Researcher: A leucine on a helix sits at the heart of this site, surrounded by hydrophobic side chains from a nanobody. The target is a DUF2794 domain-containing protein from Alphaproteobacteria.

Target: MKKLKLIINNDKRNFTKNTFFVKKEMQTILNLYAKMVSSGQWKDYGLSIGPKEVSFDFYQRSSDKPVYKILKNFSPKHDNEKFLLKDKNGFIIERSSNLNLLIKKRNWLKLKTVG

Starting nanobody: QVQLQESGGGLVQPGGSLRLSCAASGFTGSIFFDYWVRQAPEKGLEWVSTIAGDSDQRYYKDSVKGRFTVSRDNAKNTLYLQMNSLKPEDAAQYYCARFVFDLSTAKLFDYRGQGTQVTVSS

Co-folded model of the target and the binder:
């Protein structure tokens, strides 16, 4: 049982801030993932791509729901909803206009998964 | 064909220094990060350090902060780990790794080299 992936149908290069994570955003997310996988807290990832948002999903175990999602909203109603952190139940637990601030608001290595 | 090749391991006394190198070749993706992991006898893989693909951010395991420095020379396609003030607990097989996002397939790939041994005499 490996990683869960959602495949987009858009193979034509649409790496814009309105259709995906930009390069620096993706680098930031991948740095968090590597840290948390290395500490043993996360085991796998998923990527969900839709017309209004994209999310990077984190799994503690490959057969479970994601324990966290980092979502980028392409048309947020408020600037501080551009990036969202959601828990396994879909509740928004952090929001920010800046992805680095979203990630820094939490001490990831001391978090425990709530079941 | 992508490759990661580590070098620079060896035997060192406690308090000594080593500089590990990791030569990267064959990579075409521009969205990635590089990291070092290590494996000591009777332990699993342990994350050591991460450097962003644009070299903008670097992260370290708490026990190596202030002693280890990760860097990358993009002109030489080479990742480095400068290890100072080495301790017996740092002895391990060290692997460099690269996590790459392939835009054309929307897939993530994790590559790891074969490793280089660091031994710290007691």
């Amino acid at each position: 049982m490996k990683k869960l992936k959602l495949i987009i149908n858009n193979d034509k290069r649409n790496f814009t801030k309105n259709t995906f994570f930009v390069k620096k955003e993706m680098q930031t997310i991948l740095n968090l993932y590597a840290k948390m996988v290395s500490s043993g807290q996360w085991k796998d990832y998923g990527l969900s791509i839709g017309p209004k948002e994209v999310s990077f999903d984190f799994y503690q175990r490959s057969s479970d729901k994601p324990v966290y999602k980092i979502l980028k909203n392409f048309s947020p109603k408020h600037d501080n909803e551009k990036f969202l952190l959601k828990d396994k139940n879909g509740f928004i637990i952090e929001r920010s206009s800046n992805l680095n601030l979203l990630i820094k608001k939490r001490n990831w290595l001391k978090l425990k998964t709530v079941g | 064909q992508v490759q990661l090749q580590e070098s620079g391991g060896g035997l060192v006394q406690p308090g000594g220094s080593l500089r590990l190198s990791c030569a990267a070749s064959g990579f075409t993706g521009s969205i990635f990060f590089d990291y070092w992991v290590r494996q000591a006898p009777e332990k699993g893989l342990e994350w050591v350090s991460t450097i962003a693909g644009d070299s903008d951010q670097r992260y370290y395991k708490d026990s190596v902060k202030g002693r280890f420095t990760v860097s990358r020379d993009n002109a030489k396609n080479t990742l480095y780990l400068q290890m100072n003030s080495l301790k017996p607990e740092d002895a391990a097989q060290y692997y460099c790794a690269r996590f790459v996002f392939d835009l054309s397939t929307a897939k993530l790939f994790d590559y790891r080299g074969q490793g280089t041994q660091v031994t710290v005499s007691s």

Modeller: The structures and binding effects here are predictions, not experimental findings. Each candidate is compared with the reference, the best design so far. Replacements are always in the binder, and the residues they touch are the target's. Numbering is sequential along each chain.

Researcher: Take phenylalanine 99 to methionine, serine 104 to methionine and leucine 108 to isoleucine, in CDR3. Phe99 and Leu108 meet target Leu30 and Tyr45, Phe99 also reaches Tyr33, and Ser104 has no steady partner. Does this raise, lower or preserve predicted binding?

Modeller: Lowers it. No reliable pose emerges. Reshaping the packing around target Leu30 may be costly, but the replacements cannot be separated.

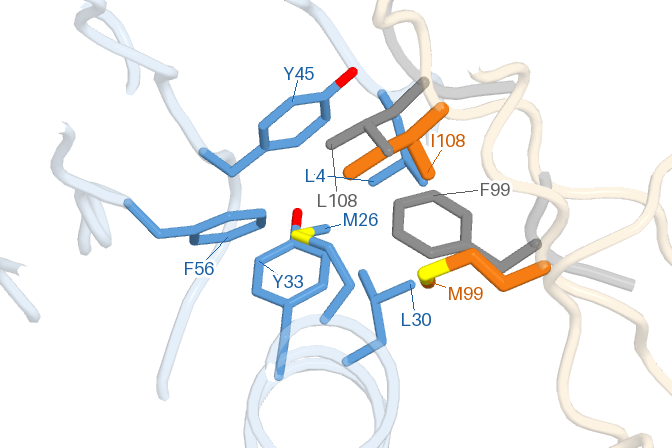
Leucine 108 to isoleucine and phenylalanine 99 to methionine near target Leu30 and Tyr45, with old side chains gray, new ones orange and target residues blue. Throughout, dashed lines are the polar contacts of just the one model drawn; only those that persist from model to model count as bonds in the text.

Researcher: In CDR1, Ile31 rests against target Lys23 and Met26. Would isoleucine 31 to valine tighten or loosen the modelled grip?

Modeller: Loosen it. The binder's placement becomes uncertain. Valine is one carbon smaller and may fill this spot less well in the starting pose.

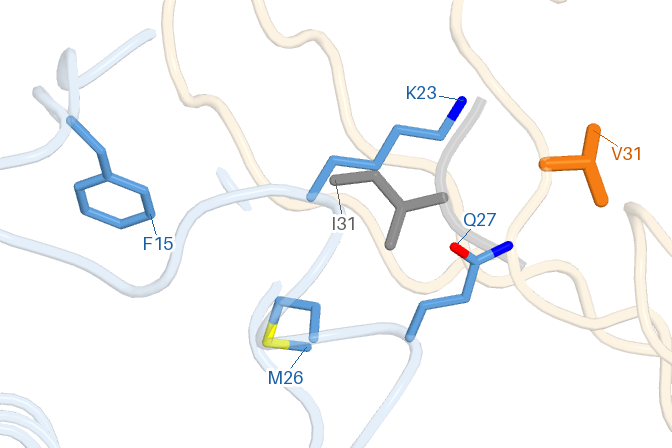
Isoleucine 31 to valine near target Lys23 and Met26.

Researcher: Would phenylalanine 99 to methionine with alanine 106 to serine be preferred over the reference? Phe99 covers target Leu30, Tyr33 and Tyr45, while Ala106 grazes Ile8, Leu47 and Ile49.

Modeller: No, the reference is predicted to bind better. The new contacts are unclear, though flexible methionine may substitute poorly for a flat ring beside tyrosines.

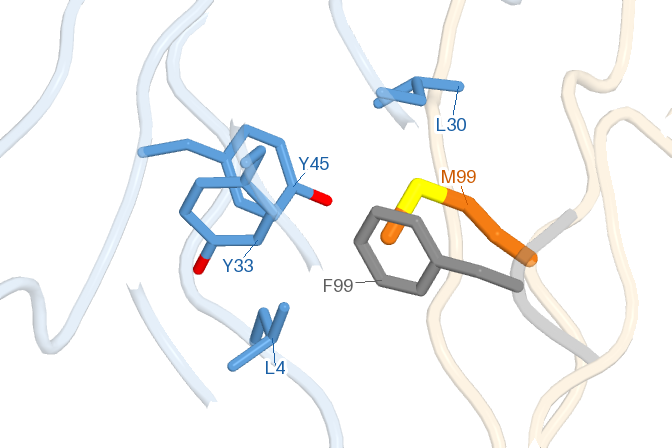
Phenylalanine 99 to methionine near target Leu30, Tyr33 and Tyr45.

Researcher: Leu103, in CDR3, leans on target Phe15. What does leucine 103 to lysine do to predicted binding?

Modeller: Lowers it, leaving no dependable pose. A charged tip is probably unwelcome where hydrophobic packing shields it from water.

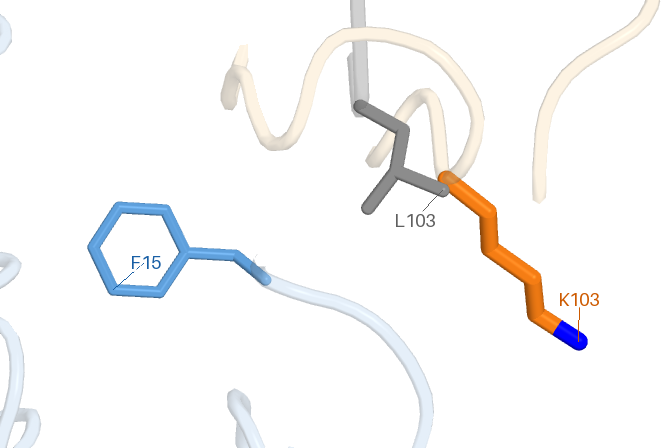
Leucine 103 to lysine beside target Phe15.

Researcher: Would aspartate 54 to serine with phenylalanine 101 to valine tighten or loosen the grip? Asp54, in CDR2, brushes target Gln27, and Phe101, in CDR3, nestles against Phe20, Met26 and Leu47.

Modeller: Loosen it, in the prediction. The arrangement is unresolved. Valine probably cannot span that hydrophobic patch, although the serine may contribute too.

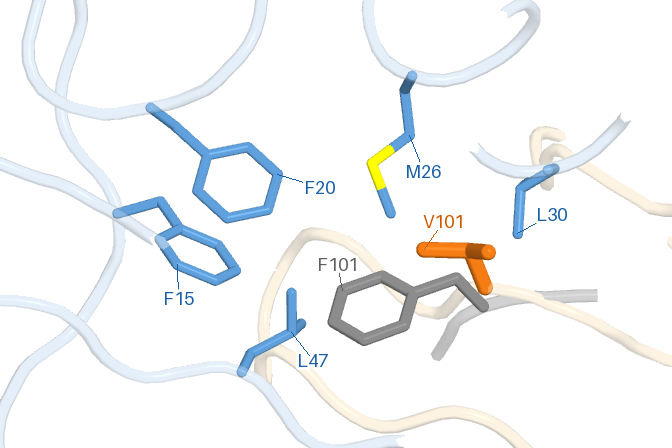
Phenylalanine 101 to valine near target Phe20, Met26 and Leu47.

Researcher: Phe33, in CDR1, lies on target Leu30 and Ala34, and Leu103 on Phe15. Is phenylalanine 33 to tyrosine with leucine 103 to valine preferred?

Modeller: No, computed binding favors the reference. With no trustworthy pose, a buried hydroxyl and a shorter reach are both possible explanations.

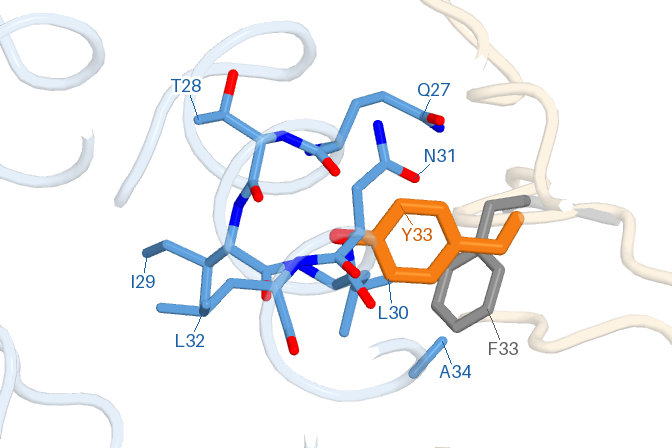
Phenylalanine 33 to tyrosine, laid onto the reference pose near target Leu30 and Ala34.

Researcher: Consider serine 30 to aspartate, phenylalanine 32 to tyrosine and phenylalanine 99 to leucine. Ser30 skims target Lys23 and Gln27, Phe32's backbone hydrogen-bonds to Gln27, and Phe99 meets Leu30, Tyr33 and Tyr45. Does predicted binding rise, fall or hold?

Modeller: It falls, and the binder cannot be placed reliably. Losing the ring at 99 is a plausible cause, but it is not isolated.

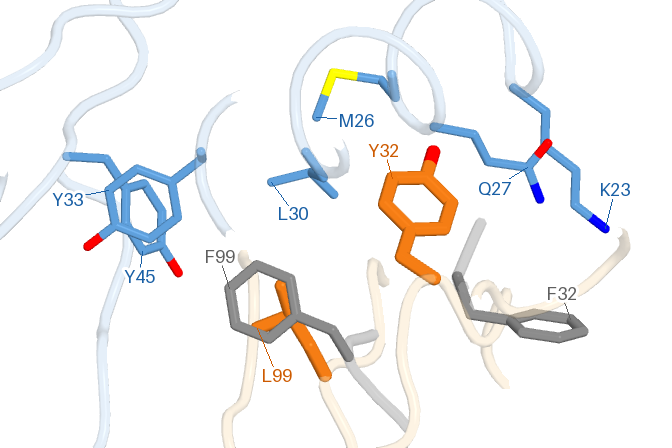
Phenylalanine 99 to leucine and phenylalanine 32 to tyrosine near target Gln27, Leu30 and Tyr45.

Researcher: Would tyrosine 59 to serine, alanine 106 to aspartate and leucine 108 to tyrosine tighten or loosen the modelled grip? Tyr59 grazes target Asn31, Ala106 skims Ile8, Leu47 and Ile49, and Leu108 presses on Leu30 and Tyr45.

Modeller: Loosen it. No clear pose results. Charge beside hydrophobic residues, or crowding at 108, could be responsible.

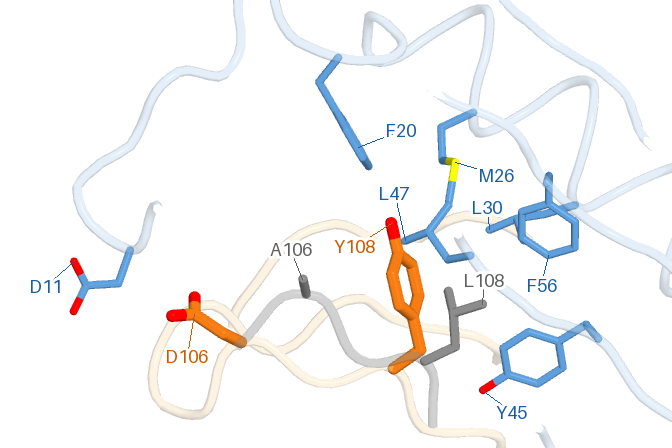
Leucine 108 to tyrosine and alanine 106 to aspartate, laid onto the reference pose near target Tyr45 and Leu47.

Researcher: Phe33 and Phe99 share target Leu30. Would phenylalanine 33 to lysine with phenylalanine 99 to threonine be preferred?

Modeller: No, the reference is expected to bind better. The contacts are uncertain, but exchanging both rings for polar side chains probably strips that leucine of hydrophobic cover.

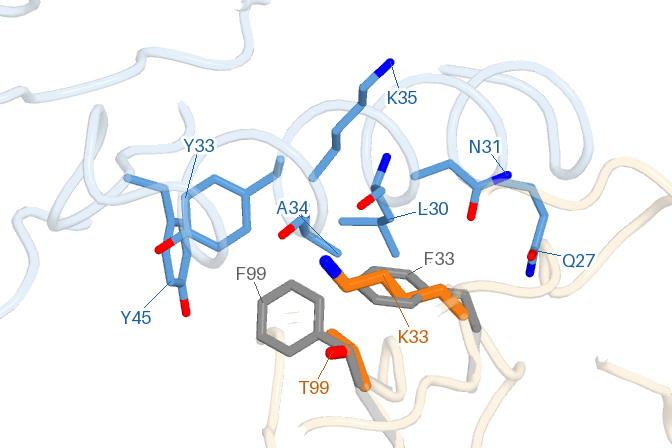
Phenylalanine 33 to lysine and phenylalanine 99 to threonine, laid onto the reference pose around target Leu30.

Researcher: Take isoleucine 31 to aspartate, phenylalanine 33 to arginine and leucine 103 to aspartate. Ile31 touches target Lys23 and Met26, Phe33 touches Leu30 and Ala34, and Leu103 touches Phe15. Is predicted binding raised, lowered or preserved?

Modeller: Lowered, without a credible pose. Each replacement brings charge to a largely nonpolar contact, where shedding water is likely expensive.

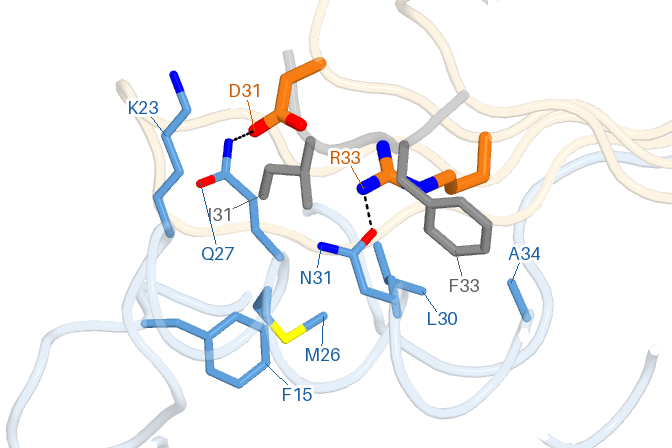
Isoleucine 31 to aspartate and phenylalanine 33 to arginine near target Met26, Leu30 and Ala34.

Researcher: Would leucine 103 to isoleucine, at the contact with target Phe15, tighten or loosen the computed grip?

Modeller: Loosen it. The placement is doubtful. These side chains are isomers, which suggests that shape matters here beyond hydrophobicity.

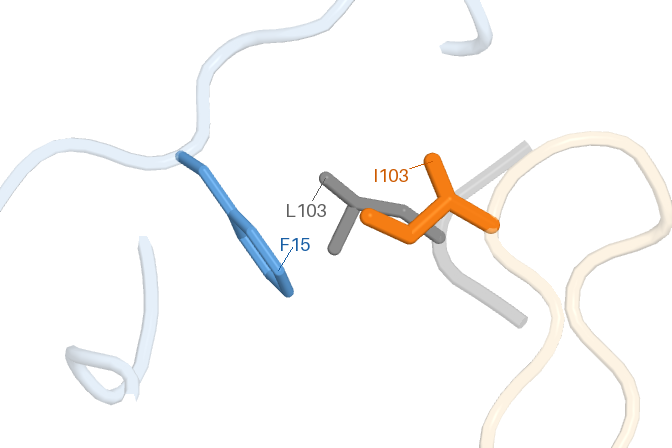
Leucine 103 to isoleucine, laid onto the reference pose beside target Phe15.

Researcher: Is phenylalanine 101 to leucine preferred? The existing ring meets target Phe20, Met26 and Leu47.

Modeller: No, the reference binds better in the prediction. The candidate has no settled pose. Leucine stays hydrophobic, so this patch seems to need the ring's size or flatness.

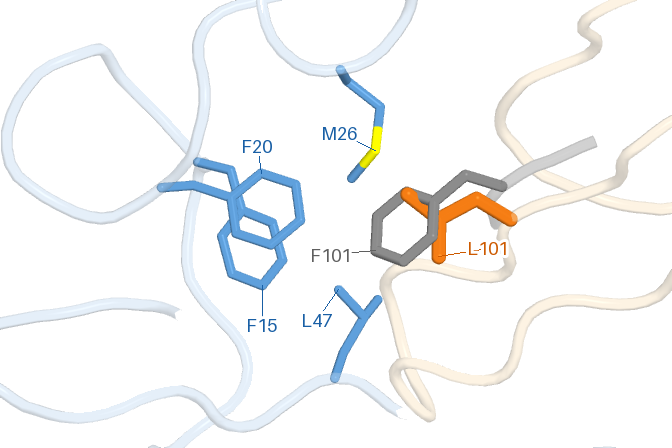
Phenylalanine 101 to leucine near target Phe20, Met26 and Leu47.

Researcher: Phe32's backbone bonds to target Gln27, and Ala52, in CDR2, just reaches Asn31. What does phenylalanine 32 to tyrosine with alanine 52 to threonine do to predicted binding?

Modeller: Raises it, and both enter the reference. The pose shifts, with Thr52 packing against target Asn31 and Tyr32 brushing Leu30. Threonine's extra bulk may close a gap, though either replacement could drive the gain.

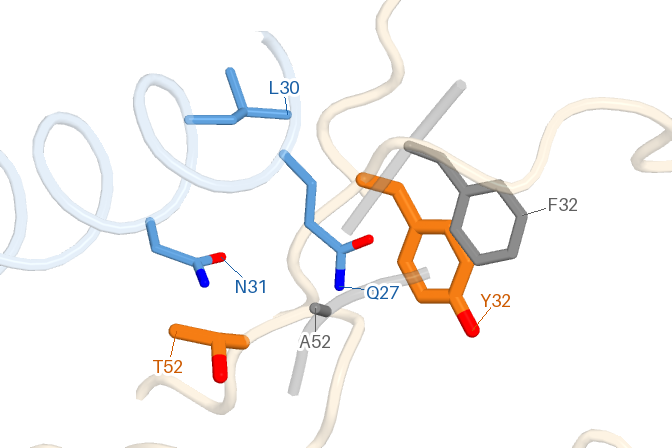
Phenylalanine 32 to tyrosine and alanine 52 to threonine near target Gln27, Leu30 and Asn31.

Researcher: Leu103 now rests on target Phe20. Would leucine 103 to tyrosine tighten or loosen the modelled grip?

Modeller: Tighten it, so Tyr103 is kept. It packs against target Phe20 and Lys23 and hydrogen-bonds to the backbone of Phe21, Val22 and Lys23. A ring tipped with a hydroxyl probably suits this loop, which offers both nonpolar surface and available backbone groups. Elsewhere, binder Leu108 gains a backbone hydrogen bond to target Tyr45, while binder Ser30 loses its bond to Lys23 and binder Ala106 its packing on Phe20.

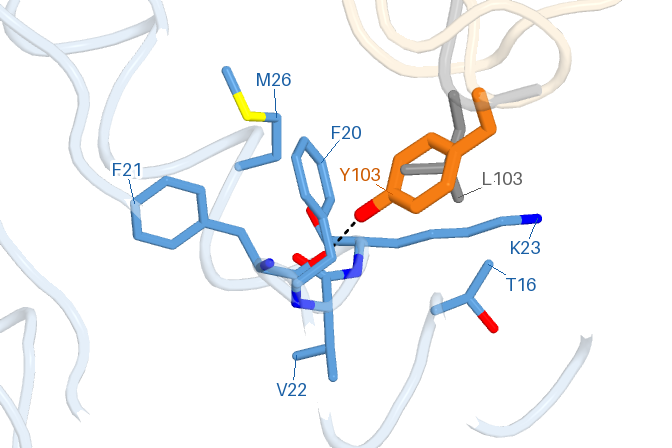
Leucine 103 to tyrosine near target Phe20, Phe21, Val22 and Lys23.

Researcher: Would phenylalanine 33 to valine with tyrosine 103 to asparagine be preferred? Binder Phe33 now lies against target Tyr33 and Ala34, while Tyr103 holds that loop.

Modeller: No, the reference is predicted to bind better. Val33 still packs, on target Leu30, Asn31 and Ala34, but Asn103 only grazes Phe15, Phe20 and Phe21. Asparagine seems too short to keep the backbone bonds. Binder Asp54 also loses a hydrogen bond to target Asn31, and binder Phe99 its contact with Tyr45.

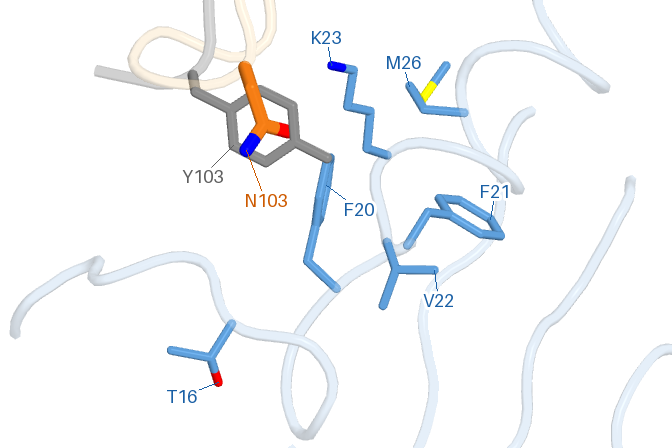
Tyrosine 103 to asparagine near target Phe20, Phe21 and Lys23.

Researcher: Ser30 lightly touches target Lys23 and Gln27, and Tyr32's backbone now bonds to Gln27. Does serine 30 to threonine with tyrosine 32 to isoleucine raise, lower or preserve predicted binding?

Modeller: Lowers it sharply, with no reliable pose. Both new side chains branch close to the backbone and might distort CDR1, but there are no contacts to confirm that.

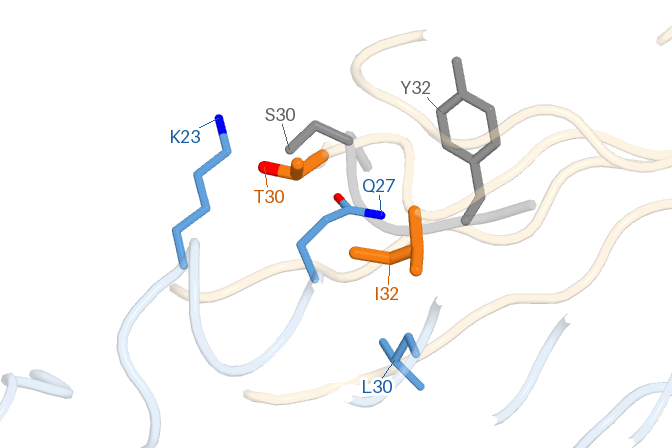
Tyrosine 32 to isoleucine and serine 30 to threonine near target Lys23, Gln27 and Leu30.

Researcher: Take serine 30 to aspartate, isoleucine 31 to valine and aspartate 54 to glutamate. Ser30 skims target Lys23 and Gln27, Ile31 lies along Lys23, Met26, Gln27 and Leu30, and Asp54 hydrogen-bonds to Asn31. Is the computed grip tighter or looser?

Modeller: Tighter, and all three carry forward. Asp30 packs against target Lys23 and forms a salt bridge with it. Val31 keeps the same partners, while Glu54 loses the hydrogen bond and only brushes Gln27 and Asn31. The charge pair is the likeliest benefit, though it is not isolated. Asp30 and Val31 each appear in an earlier losing candidate, so their surroundings probably matter.

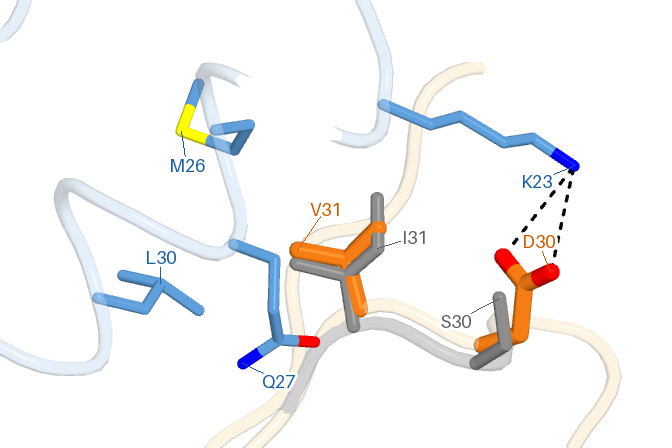
Isoleucine 31 to valine and serine 30 to aspartate near target Lys23, Met26 and Gln27.

Researcher: Would tyrosine 59 to glutamine with phenylalanine 99 to glutamate be preferred? Tyr59 now leans on target Lys35 and Ser38, and Phe99 on Leu30, Tyr33 and Tyr45.

Modeller: No, the reference is expected to bind far better. No convincing pose remains. Burying a carboxylate against target Leu30 is probably costly, and losing the ring at 59 may add to it.

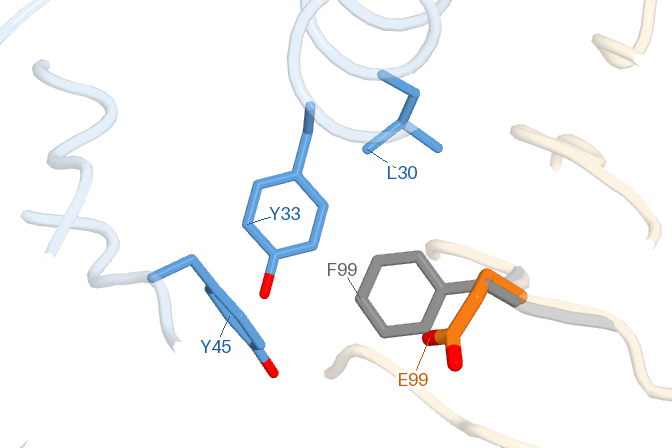
Phenylalanine 99 to glutamate, laid onto the reference pose near target Leu30, Tyr33 and Tyr45.

Researcher: Which design is best overall?

Modeller: The one carrying Asp30, Val31, Tyr32, Thr52, Glu54 and Tyr103. Its predicted binding is far better than the start's, with moderate confidence in the interface.

Final nanobody: QVQLQESGGGLVQPGGSLRLSCAASGFTGDVYFDYWVRQAPEKGLEWVSTITGESDQRYYKDSVKGRFTVSRDNAKNTLYLQMNSLKPEDAAQYYCARFVFDYSTAKLFDYRGQGTQVTVSS

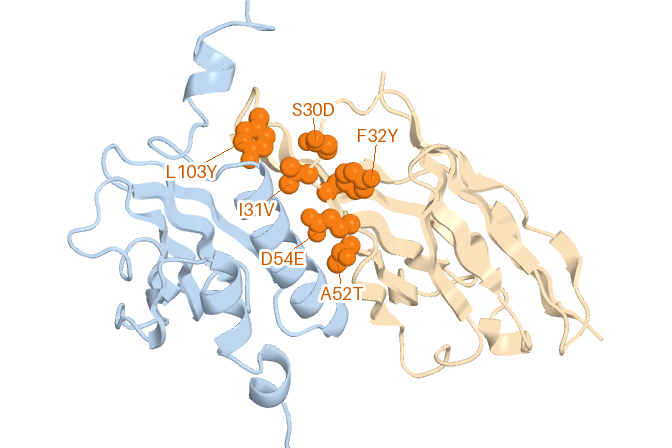
The whole final complex, with the target pale blue, the binder pale orange and side chains that differ from the start as orange spheres.

Researcher: What does this target want from a binder?

Modeller: The predictions favor a hydrophobic core, with binder Phe33, Phe99 and Leu108 around target Leu30, and binder Phe101 against target Phe20, Met26 and Leu47. At binder position 103 they favor tyrosine, which combines packing with hydrogen bonds to the target's backbone and is the only gain traced to a single replacement.

Around that core, they favor an acid at 30 facing target Lys23, a compact hydrophobic residue at 31, an aromatic at 32 with its backbone bonded to target Gln27, and threonine at 52 against target Asn31. Those preferences rest mostly on combined replacements. Binder Trp47, Thr50 and Tyr59 complete the edge at target Ser38.

They disfavor charge in the core and smaller side chains in place of its rings. Even a conservative replacement, such as phenylalanine 101 to leucine, can weaken predicted binding.